Mutating a minibinder against a DUF2442 domain-containing protein

The target is a DUF2442 domain-containing protein from the Terrabacteria group.

Target sequence: MEYLPCVVQALAGDDFTVYAYFSDGSVRRADIKPLIEQGGVFAQLSDEDFFSSRLTVMNGAVAWDVAGNHDETSCVDLDPWNMYETCECVADPLAEDAA

Starting binder sequence: GLKVLARKLSDNALPMRITDDEGNHVYIVIILKDGKYVARISQYNKAYKSKGLKKLIEKYGEEKIKEKFVEAAMKELGMSYEEAKKLFEDLVNQ

Every structure and every effect on binding described here is a computational prediction, not a measurement.

1. The first round puts R7W+L9T+S50F into the binder, which is then predicted to bind far more weakly. Originally, R7 on the first strand rests against target L4, and L9 in the following loop against target N59, while S50 has no lasting contact. The variant cannot be placed reliably, so the blame cannot be divided. The starting design remains the parent sequence.

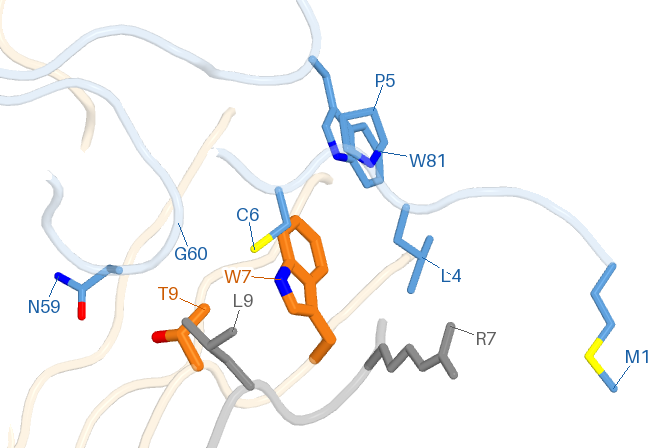
R7W and L9T near target L4, C6 and N59, with old side chains gray, new ones orange and target residues blue. Each close-up shows one of several predicted models, with close polar atoms joined by dashes; the text goes by what most predictions agree on, which may be fewer bonds.

2. With A13V, the modelled interface improves. Alanine on the second strand hardly reaches target N59, whereas valine packs against it, and binder K33 gains a salt bridge to target E72. A slightly larger, β-branched side chain probably fills a gap while suiting the strand. This variant becomes the parent sequence.

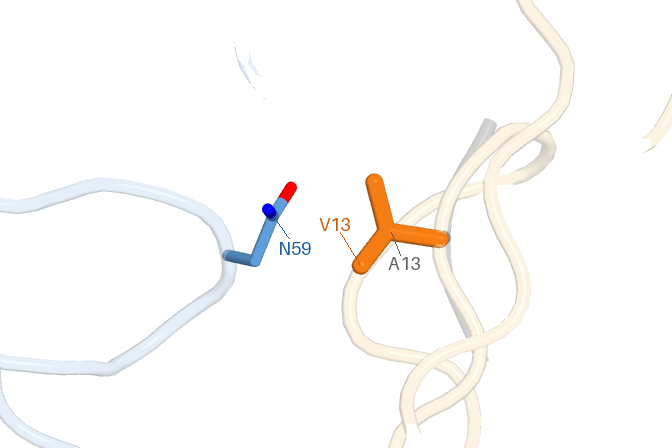
A13V beside target N59.

3. V13R+L91A underperforms in silico. The arginine hydrogen-bonds to target N59 and pairs with E72, but binder K33 loses its hold on target E72 and T73, so the new salt bridge may simply displace an existing one. Binder position 91, in the third helix, has no steady target contact, though an effect on the fold is possible.

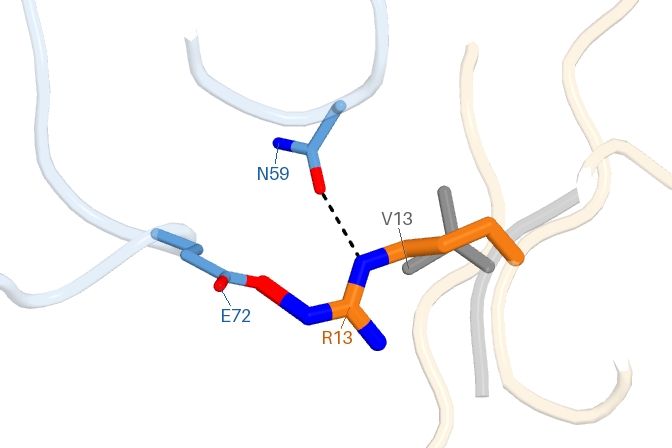
V13R with target N59 and E72.

4. H25V is expected to be a much weaker binder. The histidine, on the third strand, only grazes target D79 and N82, yet with valine no dependable complex emerges. Such faint contacts hardly explain the loss, although this polar spot may disfavor a purely hydrophobic group.

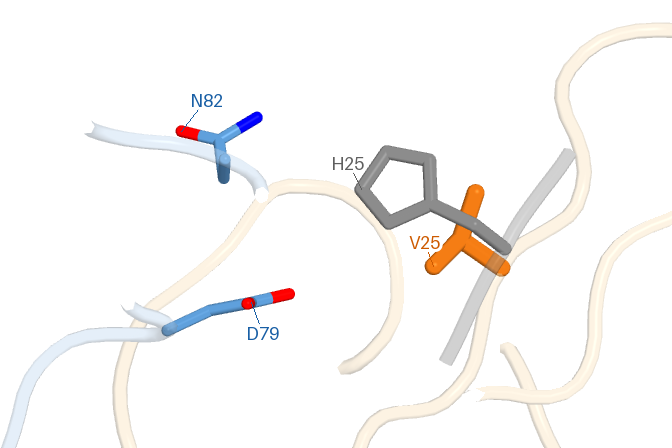
H25V near target D79 and N82.

5. The modelled interface deteriorates sharply with P15I+K33R. In the parent sequence, P15 on the second strand brushes target L4, and K33 on the third forms salt bridges with target D71 and E72. Arginine keeps the charge but alters its geometry, and replacing proline changes the backbone's constraints. The variant has no convincing placement, and either mutation could be responsible.

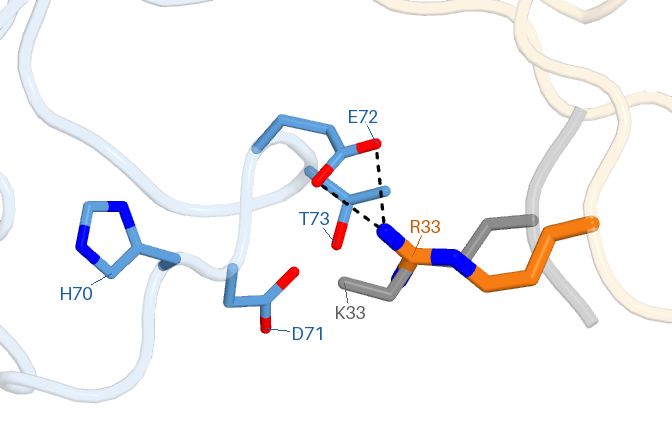
K33R beside target H70, D71, E72 and T73.

6. P15Y+K49R is predicted to bind much more weakly. The complex again becomes uncertain. Because binder K49 is a loop residue with no stable contact and keeps its charge, suspicion falls on the tyrosine, which may be too bulky for the space beside target L4.

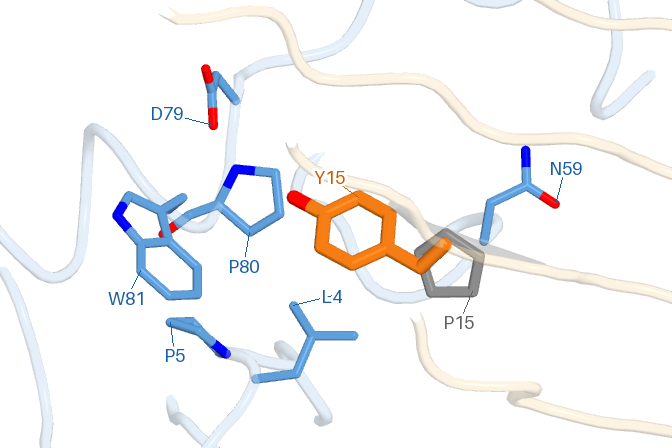
P15Y laid onto the earlier design's pose, near target L4, P5, P80 and W81.

7. H25Q+N45Y outperforms the parent sequence in silico and replaces it. Binder N45, in a loop, had hydrogen-bonded to target D79. The tyrosine instead lies against target A30, I32 and C87 and hydrogen-bonds to the D31 backbone, while its own backbone bonds to target N82. A ring with a polar tip seems well suited to this largely hydrophobic patch. However, binder Q25 now meets target W81, and S42 gains a hydrogen bond to target D77, so neither mutation can take sole credit.

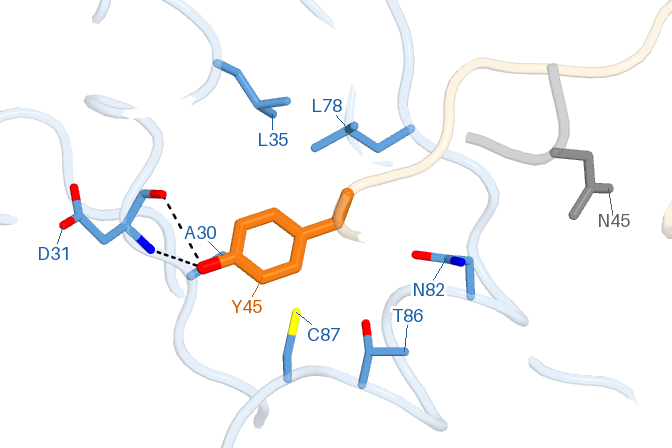
N45Y among target A30, D31, N82 and C87, with the old binder laid onto the new pose.

8. K46P gives a far weaker predicted binder. This loop lysine leans on target T86 and makes a backbone hydrogen bond to target N82. Proline lacks an amide hydrogen and restricts the loop, which could explain why no reliable pose is found.

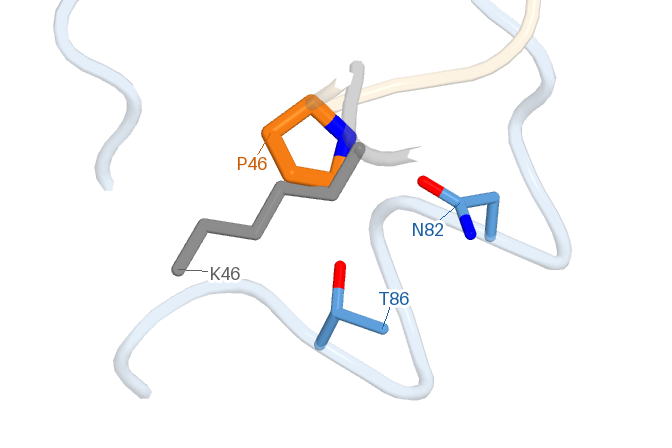
K46P next to target N82 and T86.

9. Y44Q underperforms badly in silico. In the same binder loop, Y44 lies against target D79 and N82, and with glutamine the binding mode is no longer defined. The broad, rigid ring presumably supplies packing that a flexible amide cannot, even against polar partners.

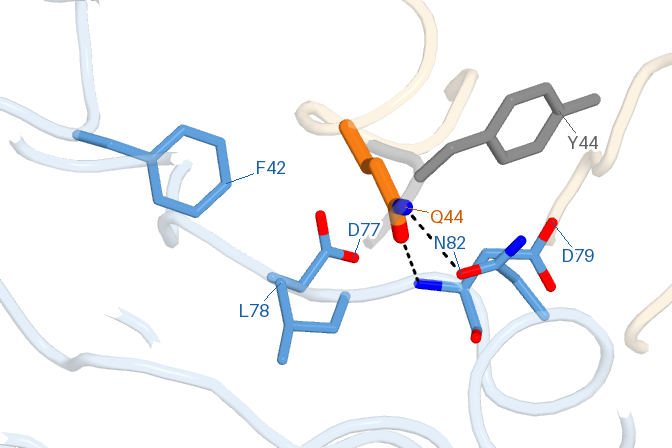
Y44Q with target F42, D79 and N82.

10. V13I+R17N+S50D is predicted to bind more tightly and is carried forward. On the second strand, I13 still contacts target N59 and N17 still contacts target W81, while loop residue D50 makes no steady contact. Binder Q25 gains a hydrogen bond to target D79, and V29 regains contact with target N59. The sheet may sit more snugly, but the contacts do not reveal which mutation helps.

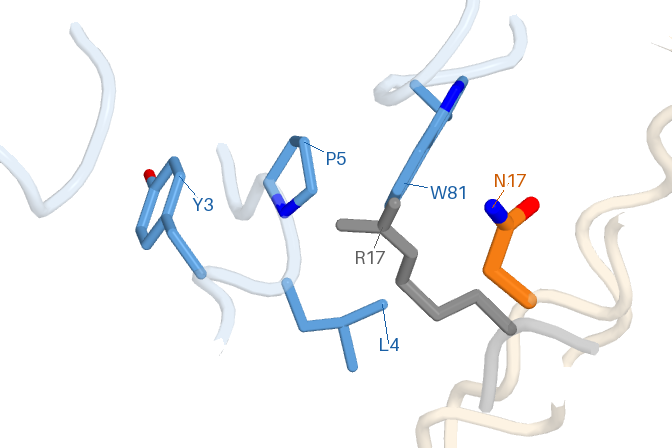
R17N near target Y3, L4, P5 and W81.

11. With P15V+Y27H, the modelled interface deteriorates severely. Y27, on the binder's third strand, spans target L4, D79, P80 and W81 and hydrogen-bonds to the P5 backbone. Histidine retains only D79 and P80, apparently too short to bridge both target segments. Valine also loosens the contact that proline made with target L4, so both mutations may contribute.

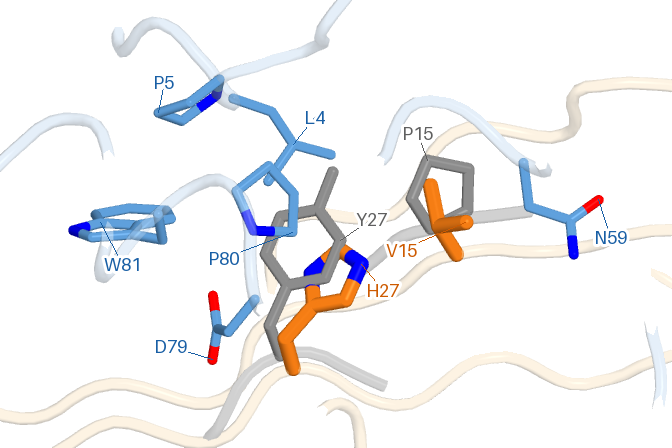
Y27H and P15V with target L4, P5, D79, P80 and W81.

12. N17L+S42N is expected to be a weaker binder. Leucine preserves the contact with target W81. At binder loop position 42, asparagine still lies along target D77, L78 and D79 but lacks serine's hydrogen bond to D77, and binder Q25 and Y27 lose their contacts with target D79. The small hydroxyl probably fits here better than an amide.

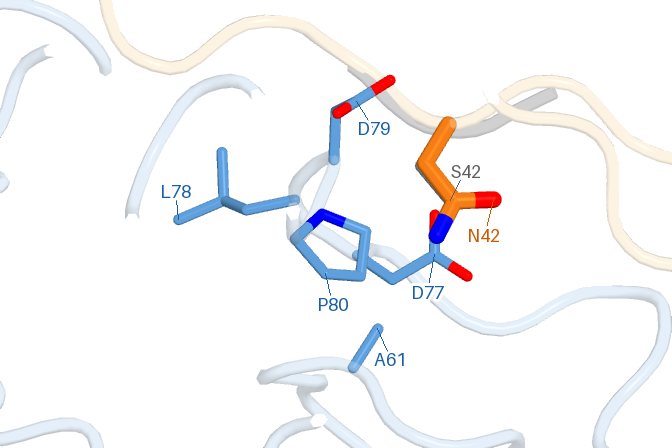
S42N against target D77, L78 and D79.

13. K33D+Q43N is predicted to bind far more weakly. Aspartate removes the salt bridges to target D71 and E72 and brings negative charge toward that acidic loop. In the binder's loop, N43 finds hydrogen bonds to target C75 and D77 but gives up glutamine's packing against target V41 and F42 and its backbone pairing with D79. Either loss could be costly.

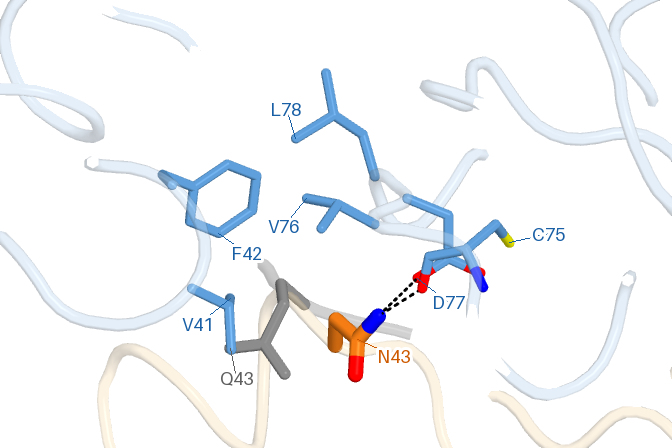
Q43N near target V41, F42, C75 and D77.

14. The modelled interface improves with T19R+A47E, which becomes the parent sequence. On the second strand, T19 touched target W81, whereas the long, positive arginine forms a salt bridge with target E2. Binder Y48 gains packing against target N82, although Q25 loses its bond to target D79. Loop position 47 has no lasting contact either way, making the salt bridge the likelier cause, though it is not tested alone.

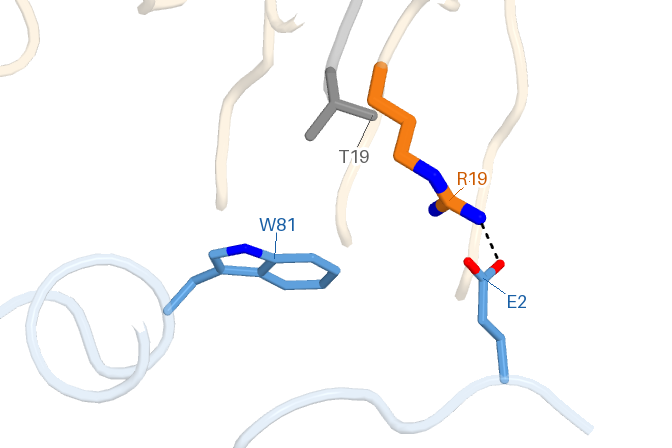
T19R with target E2 and W81.

15. N17Y+K46S underperforms by a wide margin in silico. Serine keeps the lysine's contacts. The new tyrosine adds packing against target L4 and hydrogen bonds to D79 and the W81 backbone, but binder Y27 loses target L4, P5 and W81. The added ring seems to compete with its neighbour for the same surface.

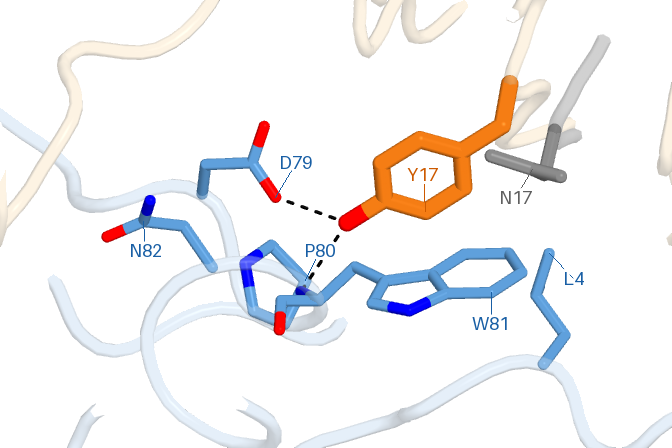
N17Y among target L4, D79 and W81.

16. N17Y+S42K is expected to bind much more weakly. No trustworthy complex remains to inspect. Beyond possible crowding at target W81, a long lysine may not fit where serine nestles against target D77 and D79, despite its complementary charge.

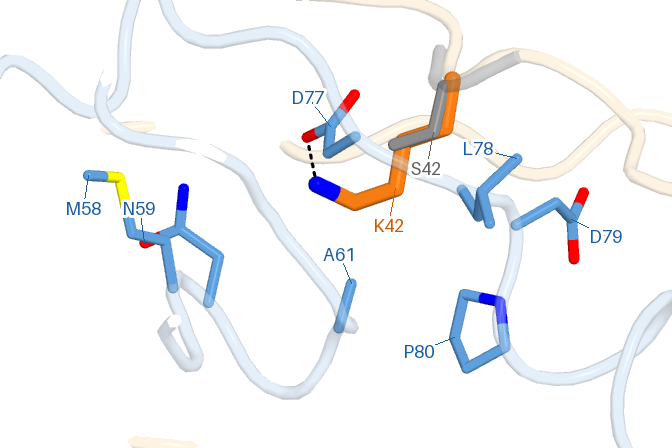
S42K near target N59, D77, L78 and D79.

17. I13L+Y48M makes the modelled interface deteriorate greatly. Leucine still contacts target N59. Binder loop residue Y48 had hydrogen-bonded to target E85 and the N82 backbone, whereas methionine merely skims target Q38, and binder S42 also loses some packing. The missing tyrosine is the more plausible cause, though losing β-branching at position 13 may matter too.

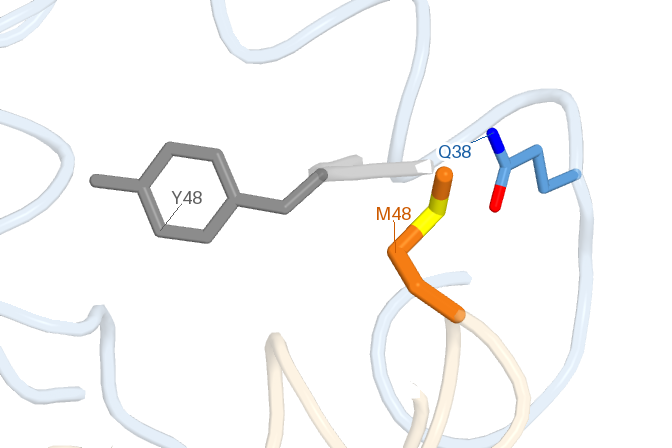
Y48M near target Q38, with the old binder laid onto the new pose.

18. S42D+K51R yields a far weaker binder in the predictions. It cannot be positioned with confidence. Binder K51 is a loop residue without a steady partner, so the likelier problem is aspartate, which replaces a hydrogen-bond donor with negative charge beside target D77 and D79.

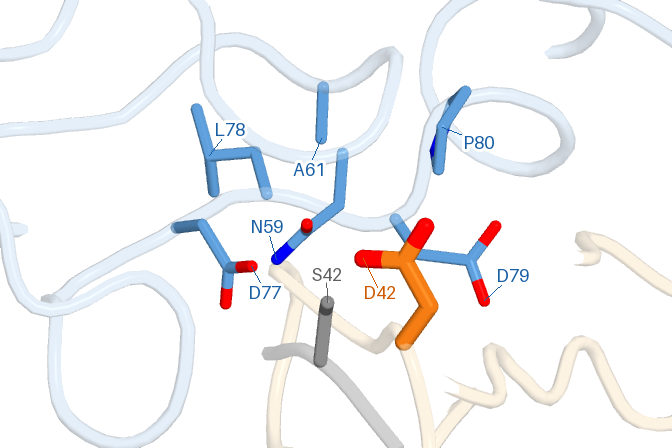
S42D laid onto the earlier design's pose, beside target D77, L78 and D79.

The best design comes from round 14 and is predicted to bind far more tightly than the start, with a confidently modelled interface. It carries A13I+R17N+T19R+H25Q+N45Y+A47E+S50D.

Final binder sequence: GLKVLARKLSDNILPMNIRDDEGNQVYIVIILKDGKYVARISQYYKEYKDKGLKKLIEKYGEEKIKEKFVEAAMKELGMSYEEAKKLFEDLVNQ

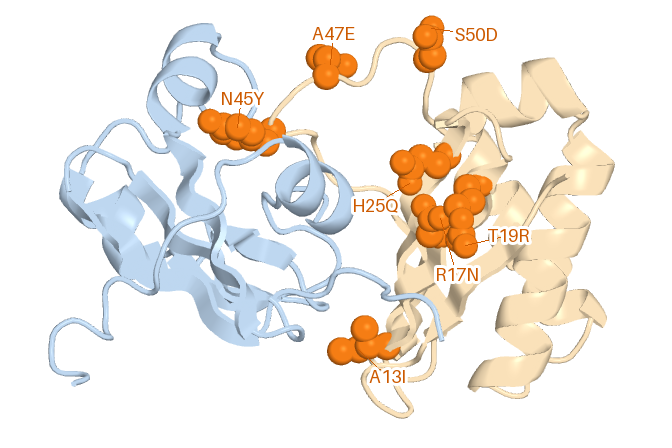
The whole final complex, with the target pale blue, the binder pale orange and side chains that differ from the start as orange spheres.

On the binder's sheet, the predictions favor a β-branched hydrophobic residue at 13 against target N59, proline at 15 beside target L4, and modest polar side chains at 17 and 25 against target W81. Tyrosine at 27 links the target's N-terminal segment to its D79–W81 stretch. Positive charges at binder 19, 33 and 40 meet target E2, D71/E72 and D77 respectively, though R40 is never varied.

In the binder's loop, they favor serine at 42, glutamine at 43, a backbone free to hydrogen-bond at 46, and tyrosines at 44, 45 and 48, with Y45 covering target A30, I32 and C87. They argue against valine at 25, glutamine at 44 and proline at 46. Less directly, because these mutations come in combinations, they also discourage bulk or charge at 42, an acid at 33, and large residues at 13 or 17 that gain contacts at a neighbour's expense.